# Editing an antibody against a SpoVT-AbrB domain protein

The starting design was an antibody Fv, with a heavy chain (HC) and a light chain (LC), set against a bacterial SpoVT-AbrB domain-containing protein. Every structure and binding outcome here was predicted by computer rather than measured.

Target sequence: MMFIEAMHIYKFKDGRIKLKTSGKYIWAIPKRLEEENISLGDIVLVPCKKNNAPVIVLNVFENNNKKFGYKHKKVIKVLDKMIKK

Starting design: VH: EVQLVESGGGLVQPGGSLRLSCAASGFTFSDSLMNWVRQAPGKGLEWVGEIARKSDGYTTHYAESVKGRFTISRDDSKNSLYLQMNSLKTEDTAVYYCARLNDLPGGYDDDDYGTAPWGQGTTVTVSS VL: DIVMTQTPLSLSVTPGQPASISCKSSQSVTVGQSVSYLNWVLQKPGQSPQRLIYEASNRASGVPDRFSGSGSGTDFTLKISRVEAEDVGVYYCMQSLDDETFGQGTKLEIK

Structure prediction before any mutation:
């Protein structure tokens, strides 16, 4: 199963982004999003307690321990690709 | 405010059975991985087991010391966690806590990661 | 199983002095570049356990800033910059990467 390490951002209407905090967090990439090839610099939407929030991807890694997967909330969707195709 | 309240503890003979309950409030119980932890008299904390949320299939895992004898279940409609204990042994004597130990916050906006809910515990005594 | 080893197991500290507790894991509890599945838990006398630190260095809500956590991989430290009488109790490290396992506990007492 694939995971992201990411930071919370503010995403402005004009396309600028600003780091919201210096903390890093981990979310799981669900199977339905594997074909998106989420990578460094992508902006994705993740669940939070009150609201969903944008994060910038800093790292993508694999972990095949099923118990590790249970501990993480999942990416909802890709908002922006750093590298357009 | 986050609360966890354990109940159902008591005195039981070796080989007996007991069912513990945990009532949860103040957080989204149905989205939380839930745990049982115990503490024998004068000893440290020992993890007993966990149950995943519905979206992860309610999957359970147990410490080797209780595997096959204890069963964790939950009722999300009642915000309740349960521990069924069978074939009890004297070494199962402990205070039993329900807890949310390993539900990582989904970012700094997540109110729950600043609160570490443990219940008050319920005492199980297994004695002849 | 990931084994958590705490040192010391007992600590007697004069009020106002610093304290330091070490926790070592048998395997790395850090994943990605810098996210550690390492928690510190305090059990005060006669009370239920409470979380002090999550992700190695983040203070839980309401925890005074005299508590700080550091470390990565297999080596972690909890520091109290100035011990107060209310800090007495048993401190546990706990990994949450693969199941959950606790260290043996460190009993903090006032000298």
């Amino acid at each position: 199963m694939m995971f992201i390490e990411a930071m919370h951002i503010y995403k402005f209407k004009d396309g600028r982004i600003k780091l919201k905090t210096s903390g890093k967090y981990i979310w799981a990439i669900p199977k339905r999003l594997e074909e998106e090839n989420i990578s460094l610099g992508d902006i994705v939407l993740v669940p939070c307690k009150k609201n969903n929030a944008p994060v910038i991807v800093l790292n993508v890694f694999e972990n095949n321990n099923k118990k590790f997967g249970y501990k993480h909330k999942k990416v909802i969707k890709v908002l922006d690709k750093m590298i357009k195709k | 405010e986050v609360q966890l309240v354990e109940s159902g503890g008591g005195l039981v003979q070796p080989g007996g059975s007991l069912r513990l309950s945990c009532a949860a409030s103040g957080f989204t119980f149905s989205d939380s991985l839930m745990n049982w932890v115990r503490q024998a008299p004068g000893k440290g904390l020992e993890w007993v087991g966990e149950i995943a949320r519905k979206s992860d299939g309610y999957t359970t895992h147990y410490a080797e010391s209780v595997k096959g004898r204890f069963t964790i279940s939950r009722d999300d409609s009642k915000n309740s966690l349960y521990l069924q204990m069978n074939s009890l042994k004297t070494e199962d004597t402990a205070v039993y806590y329900c807890a949310r130990l390993n539900d990582l916050p989904g970012g700094y906006d997540d109110d729950d990661y600043g609160t570490a809910p443990w219940g008050q515990g319920t005492t199980v005594t297994v004695s002849s | 199983d990931i084994v958590m080893t705490q040192t010391p197991l007992s600590l007697s500290v004069t009020p106002g002095q610093p304290a330091s507790i070490s926790c070592k894991s048998s395997q790395s509890v850090t994943v990605g570049q810098s996210v550690s599945y390492l928690n510190w838990v305090l059990q005060k006398p006669g009370q239920s356990p409470q979380r002090l630190i999550y992700e190695a260095s983040n203070r839980a809500s309401g925890v005074p800033d005299r508590f700080s956590g550091s470390g990565s991989g297999t080596d972690f430290t909890l520091k109290i910059s100035r011990v107060e009488a209310e800090d007495v109790g048993v401190y546990y490290c706990m990994q949450s990467l693969d199941d959950e396992t606790f260290g043996q506990g460190t009993k903090l007492e006032i000298k």

Numbering is sequential along each chain. Antibody residues carry HC or LC, and unlabelled residues are the target's.

The Fv gathered around a target helix bearing Lys67, Phe68, Tyr70 and Lys71, with CDR-H2 against Tyr70 and CDR-L3 against the other three. CDR-L1 lay on the strand residues Glu5, Ile26 and Phe61, while the acidic CDR-H3 reached Lys49 and Lys73. Each mutant was made from the best design so far, called the parent sequence.

## HC D56E/N102R and LC D99N

HC Asp56 rested on Tyr70, HC Asn102 grazed Lys71, and LC Asp99 formed a salt bridge with Lys67. The mutant was predicted to bind about as well as the parent sequence, which stayed in place.

HC Glu56 still met Tyr70, HC Arg102 found no steady partner, and LC Asn99 hydrogen-bonded to Lys67, perhaps compensating for the lost charge pair.

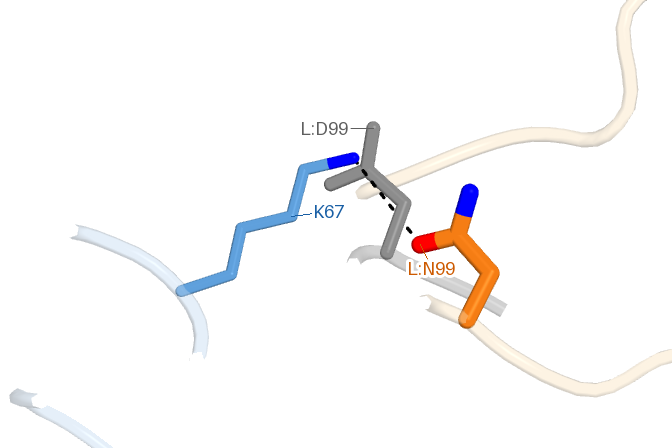
LC D99N beside Lys67, with the old side chain gray, the new one orange and the target blue. Only one of the repeated predictions is pictured each time, with dashes for its possible hydrogen bonds; only those that persist from model to model count as bonds in the text.

## HC L104Q and LC E100V

HC Leu104 leaned on His72, and LC Glu100 paired with Lys71. Predicted affinity improved, and this became the parent sequence.

HC Gln104 kept His72 and added a backbone-to-backbone hydrogen bond with Lys71, while HC Leu33 and HC Glu50 picked up Tyr70. LC Val100 made no lasting contact. A closer fit around the helix may have outweighed the missing salt bridge.

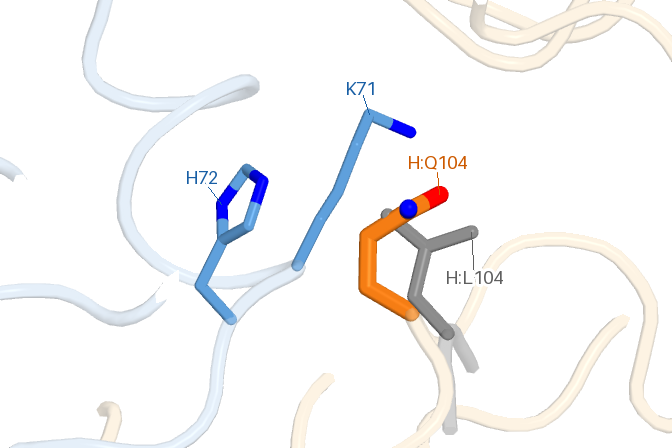
HC L104Q with Lys71 and His72.

## HC Q104P and LC Q33L/L97V

HC Gln104 held Lys71 and His72, the LC Gln33 backbone bonded to Glu5, and LC Leu97 touched Phe68. The computed effect on binding was favorable, and all three edits were carried forward.

HC Pro104 lost the backbone bond but nestled against Lys71 and His72. LC Leu33 kept Glu5 and met Asn59, and the LC Val97 backbone bonded to Lys71. Proline restricts backbone motion and may have steadied CDR-H3, though no edit was tested alone.

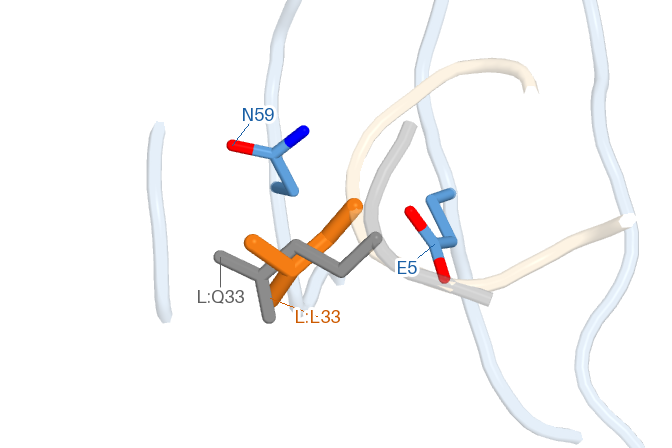
LC Q33L with Glu5 and Asn59.

## HC A52S/Y108D and LC V97L

HC Ala52 touched Tyr70, HC Tyr108 spanned His8, Lys20 and Cys48, and LC Val97 bonded to Lys71. The mutant was expected to bind far less tightly than the parent sequence.

HC Ser52 only brushed Tyr70, HC Asp108 lost Lys20, and LC Leu97 traded the Lys71 bond for contact with Phe68. HC Asp109 also let go of Cys48, so several small losses may have added up.

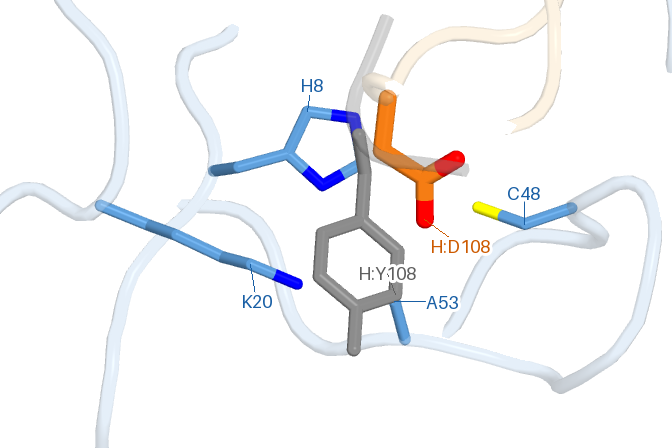
HC Y108D with target His8, Lys20, Cys48 and Ala53.

## HC D56V/D109K/D112Q

HC Asp56 sat on Tyr70, HC Asp109 hydrogen-bonded along the backbone from Lys49 to Asn51, and HC Asp112 paired with Lys49. Modelled affinity fell sharply.

HC Val56 kept Tyr70, but HC Lys109 merely skimmed Tyr25 and HC Gln112 had no stable contact. Removing acids and adding a lysine probably suited this lysine-rich loop poorly.

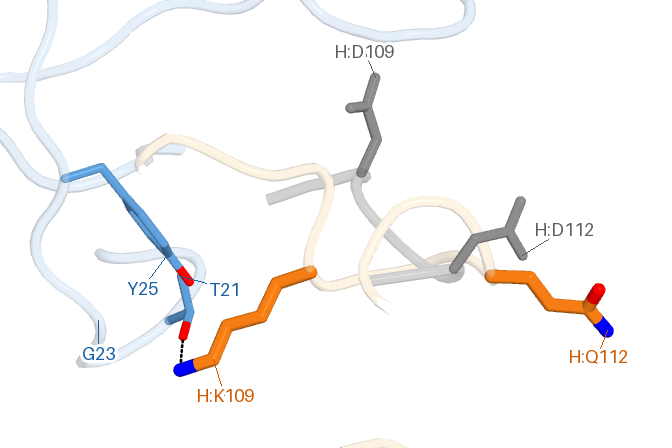
HC D109K/D112Q near Thr21, Gly23 and Tyr25, with the old binder laid onto the new pose.

## HC N102H/G106N

HC Asn102 grazed Lys71, and the HC Gly106 backbone bonded to His8. The predicted effect on binding was unfavorable.

HC His102 settled against Lys71, while HC Asn106 left His8 for Cys48, Lys49 and Lys73. These added contacts do not explain the decline, although the loop may need glycine's backbone freedom.

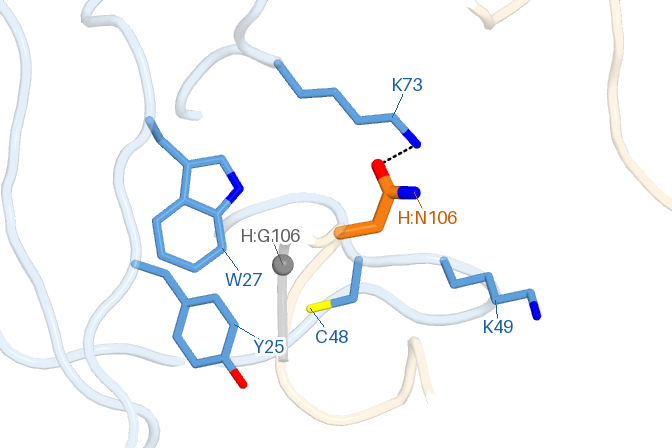
HC G106N with Tyr25, Trp27, Cys48, Lys49 and Lys73.

## HC R53W/N102D and LC G32E

HC Arg53 bonded to the Tyr70 backbone, HC Asn102 grazed Lys71, and LC Gly32 lay lightly against Glu5, Asn59 and Phe61. The mutant was predicted to bind much more weakly than the parent sequence.

No reliable complex emerged. Plausible causes include losing arginine's hydrogen bond and placing an acid near Glu5.

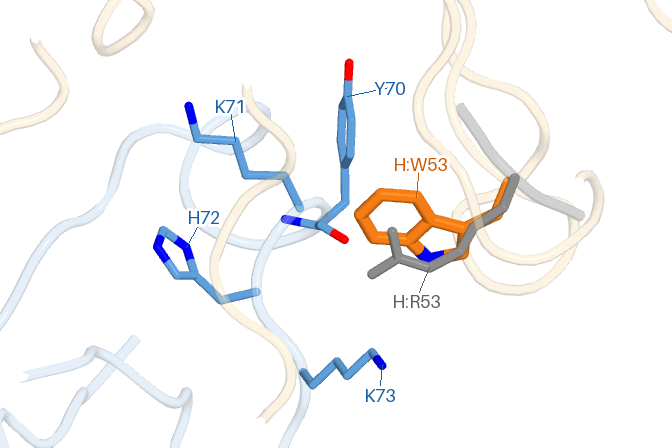
HC R53W laid onto the parent's pose, with Tyr70, Lys71, His72 and Lys73.

## HC A52M/Y108T and LC D98E

HC Ala52 met Tyr70, HC Tyr108 covered His8, Lys20 and Cys48, and LC Asp98 hydrogen-bonded to Asn65. Computed affinity rose, making this the parent sequence.

LC Glu98 kept its bond and also packed against Asn65, possibly helped by its extra length. HC Met52 only brushed Lys67 and Tyr70, HC Thr108 retained just Cys48, and HC Asp109 lost contacts with Cys48 and Lys49. The contacts alone do not account for the gain.

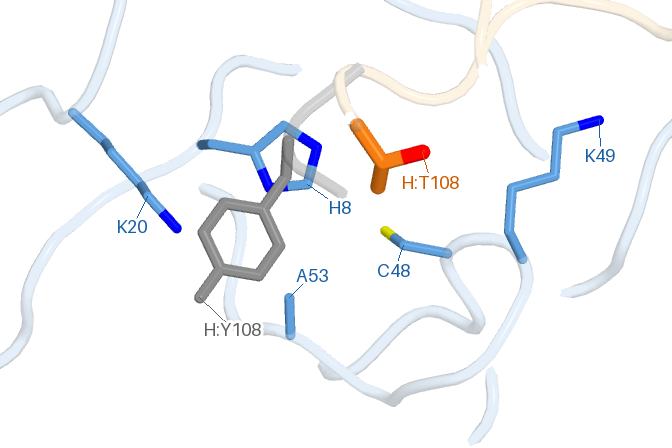
HC Y108T with target His8, Lys20, Cys48, Lys49 and Ala53.

## HC T108D and LC V31Q/L33P

HC Thr108 touched Cys48, LC Val31 sat against Ile26 and Phe68, and LC Leu33 held Glu5 and Asn59. The modelled effect on binding was unfavorable.

HC Asp108 gained a salt bridge with Lys20, and LC Gln31 exchanged Ile26 for Phe61 and Asn63. LC Pro33, lacking a backbone NH, lost the Glu5 bond. That loss and a polar side chain in a greasy patch may have outweighed the gains.

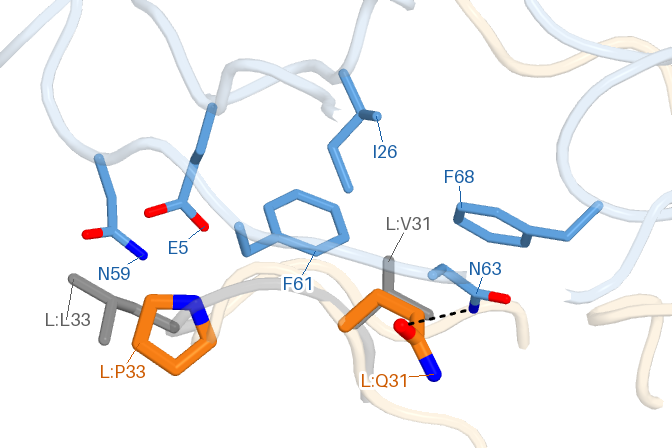
LC V31Q/L33P with Glu5, Ile26, Asn59, Phe61, Asn63 and Phe68.

## HC G106Y and LC V31Q/S34G

HC Gly106 bonded to His8, LC Val31 touched Ile26 and Phe68, and LC Ser34 hydrogen-bonded to Glu5 and Lys24. The mutant was expected to bind far less tightly than the parent sequence.

Its placement on the target was uncertain. Tyrosine may have crowded CDR-H3, and glycine cannot supply serine's side-chain hydrogen bonds.

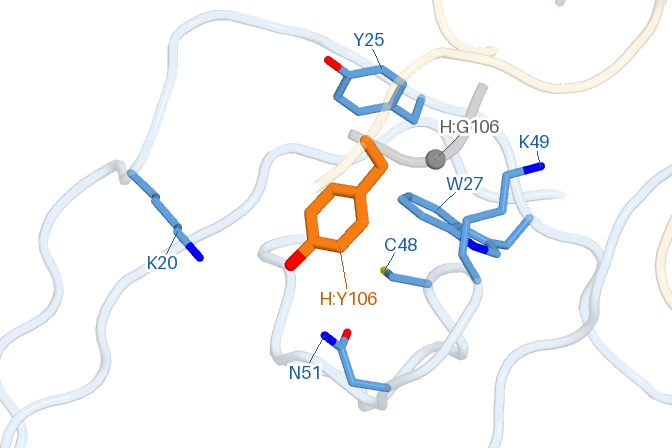
HC G106Y laid onto the parent's pose, with Lys20, Tyr25, Trp27, Cys48, Lys49 and Asn51.

## HC N102H and LC L33K/V97W

HC Asn102 grazed Lys71, LC Leu33 met Glu5 and Asn59, and LC Val97 touched Phe68 while bonding to Lys71. Predicted affinity dropped steeply.

There was no trustworthy pose to read contacts from. Tryptophan may be too large beside the helix, but the other edits could share the blame.

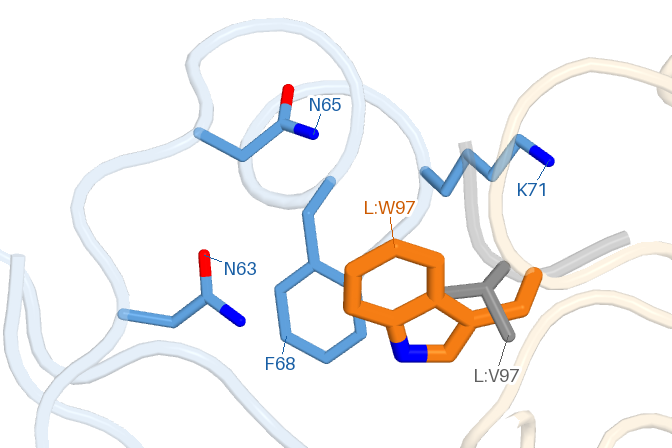
LC V97W with Asn63, Asn65, Phe68 and Lys71.

## HC Y113Q and LC V31G/Y37R

HC Tyr113 had no steady target partner, LC Val31 touched Ile26 and Phe68, and LC Tyr37 lay against His72 and hydrogen-bonded to it. The computed effect on binding was strongly unfavorable.

The Fv could not be placed with confidence. The LC edits probably removed useful packing while bringing positive charge to an already basic surface.

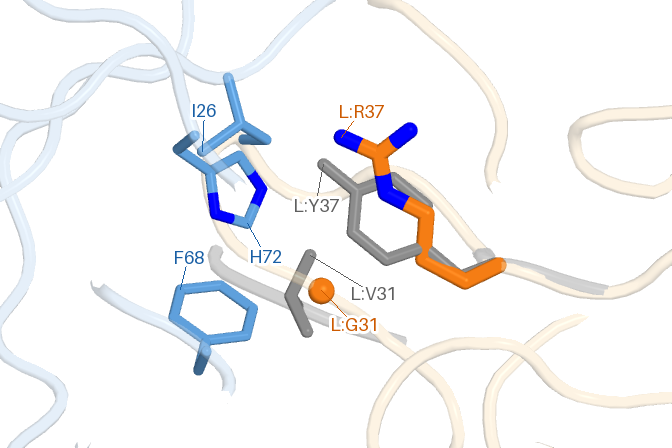
LC V31G/Y37R laid onto the parent's pose, with Ile26, Phe68 and His72.

## HC L33F and LC E98D

HC Leu33 leaned on Lys71, and LC Glu98 held Asn65. The mutant was predicted to bind much less tightly than the parent sequence.

HC Phe33 still met Lys71, LC Asp98 switched to a salt bridge with Lys67, and LC Val97 lost its Lys71 bond. Earlier parents had accommodated LC Asp98, so the bulkier ring may have contributed by disturbing the fit around Lys71.

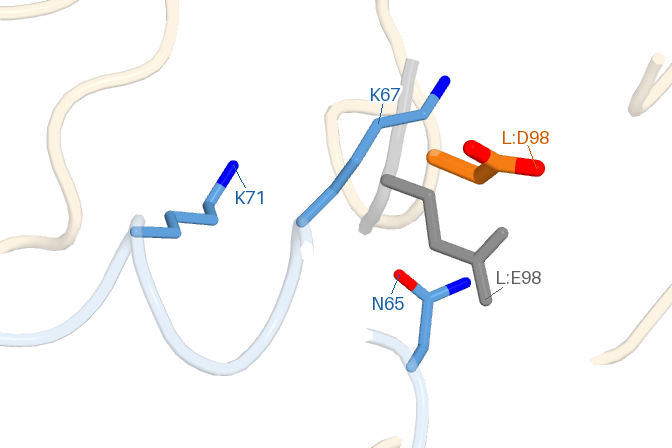
LC E98D with Asn65, Lys67 and Lys71.

## HC R53Q/G107H and LC D99W

HC Arg53 bonded to Tyr70, HC Gly107 skimmed His8 and Tyr25, and LC Asp99 paired with Lys67. Modelled affinity worsened greatly.

No dependable pose was found. Asparagine had been tolerated at LC 99, so added bulk or the loss of HC Arg53 seems a likelier cause than the missing acid alone.

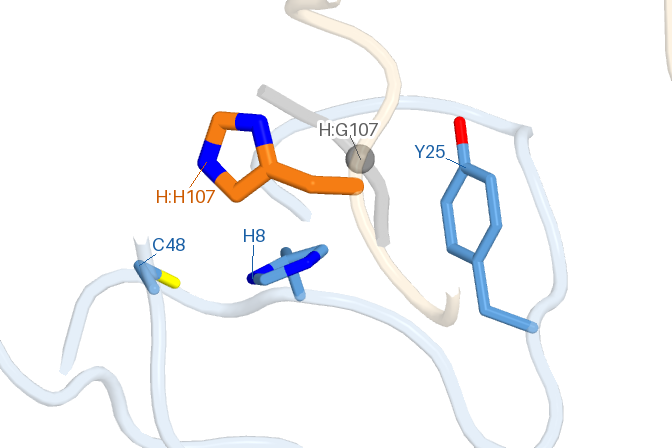
HC G107H with His8, Tyr25 and Cys48.

## HC L33Y/Y113W and LC G32R

HC Leu33 touched Lys71, HC Tyr113 made no lasting target contact, and LC Gly32 brushed Glu5, Asn59 and Phe61. The predicted effect on binding was very unfavorable.

The binding arrangement was unresolved. All three edits enlarged a residue, which suggests crowding.

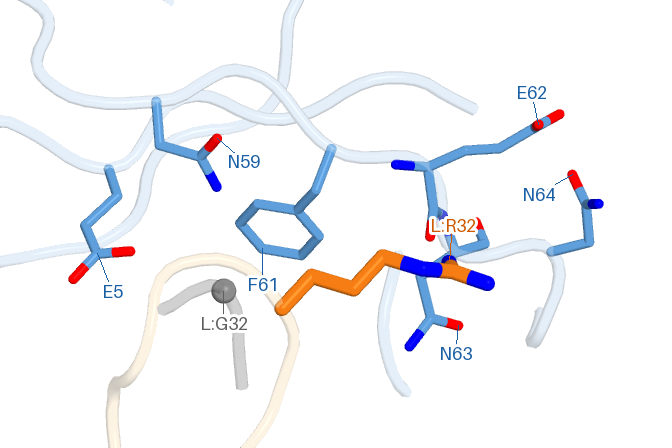
LC G32R laid onto the parent's pose, with Glu5, Asn59 and Phe61 through Asn64.

## HC G106R and LC V31I/E98F

HC Gly106 bonded to His8, LC Val31 met Ile26 and Phe68, and LC Glu98 bonded to Asn65. The mutant was expected to bind far more weakly than the parent sequence.

The pose shifted. LC Ile31 added Phe61, LC Phe98 touched Asn65 without a hydrogen bond, and HC Arg106 kept His8 but pressed against Lys73. Repulsion between those positive charges may explain why CDR-H3 lost contacts with Cys48 and Lys49.

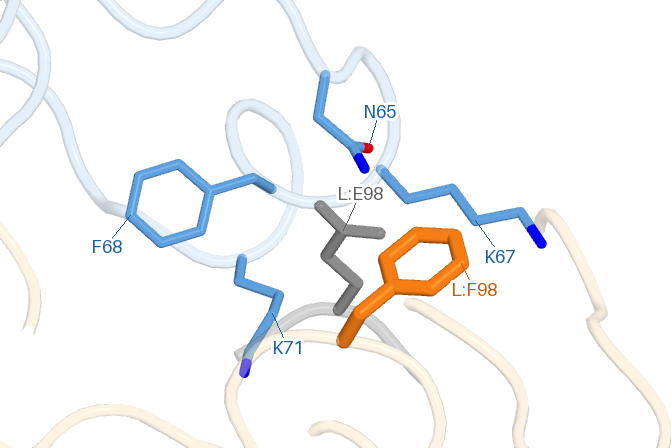
LC E98F with Asn65, Lys67, Phe68 and Lys71.

## HC L33Y/R53L/P104D

HC Leu33 touched Lys71, HC Arg53 bonded to Tyr70, and HC Pro104 rested on Lys71 and His72. Computed affinity fell a long way.

HC Tyr33 gained a bond to the Lys71 backbone, but HC Leu53 lost steady contact and HC Asp104 only grazed Lys49. HC Asp56 also left Tyr70, suggesting a looser grip on the helix.

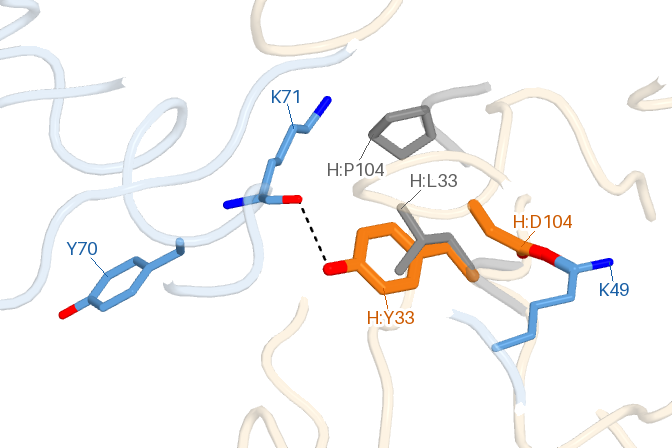
HC L33Y/P104D near Lys49, Tyr70 and Lys71, with the old binder laid onto the new pose.

## HC D103Q and LC V97E

HC Asp103 had no stable target contact, while LC Val97 touched Phe68 and bonded to Lys71. The modelled effect on binding was unfavorable.

HC Gln103 just reached Lys73. LC Glu97 kept the backbone bond but lost Phe68, and LC Glu98 no longer packed against Asn65. A charged side chain probably suits the spot beside Phe68 less well than valine.

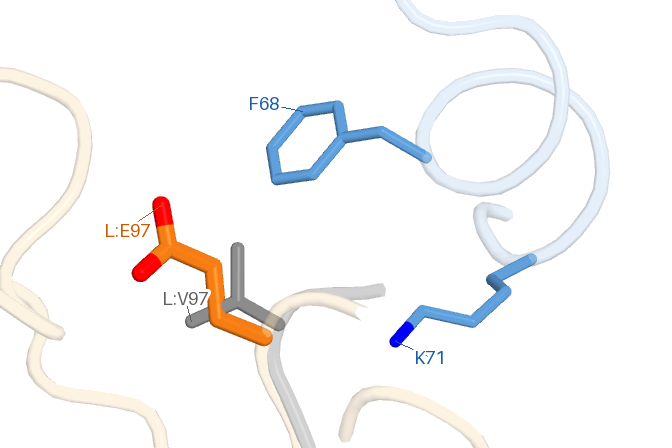
LC V97E with Phe68 and Lys71.

## The resulting design

The best design came from the eighth mutant and carried HC A52M/L104P/Y108T and LC Q33L/L97V/D98E/E100V. It was predicted to bind far better than the start, with a confidently modelled interface.

Final sequence: VH: EVQLVESGGGLVQPGGSLRLSCAASGFTFSDSLMNWVRQAPGKGLEWVGEIMRKSDGYTTHYAESVKGRFTISRDDSKNSLYLQMNSLKTEDTAVYYCARLNDPPGGTDDDDYGTAPWGQGTTVTVSS VL: DIVMTQTPLSLSVTPGQPASISCKSSQSVTVGLSVSYLNWVLQKPGQSPQRLIYEASNRASGVPDRFSGSGSGTDFTLKISRVEAEDVGVYYCMQSVEDVTFGQGTKLEIK

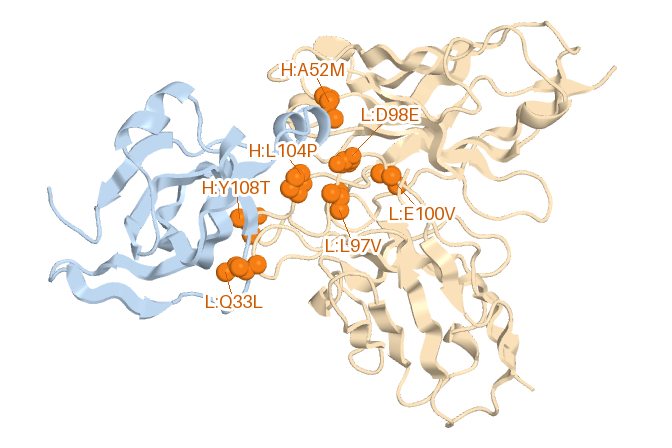
The final complex, with the target pale blue, the binder pale orange and side chains that differ from the start as orange spheres.

## What this target wants

Because edits always came in groups, preferences at single positions remain inferences. The predictions favor a close fit around the target's Lys67 to His72 stretch, using modest nonpolar side chains at HC Leu33, HC Pro104 and LC Val97. Polar partners surround them: HC Arg53 for the Tyr70 backbone, LC Tyr37 for His72, LC Glu98 for Asn65, and LC Asp99, or possibly asparagine, for Lys67.

Along the strands, they favor hydrophobic residues at LC 31, 33 and 35, with the LC 33 backbone and LC Ser34 free to bond to Glu5. In CDR-H3, they favor glycine at HC 106, threonine at HC 108 and an acidic loop facing Lys49.

They argue against aromatic rings at HC 33, bulk or charge at LC 97, replacing the glycines at LC 32 and HC 106, and new positive charge near Lys49 or Lys73. Extra contacts and salt bridges alone did not reliably improve predicted binding, and a good fit around the helix appeared to matter more.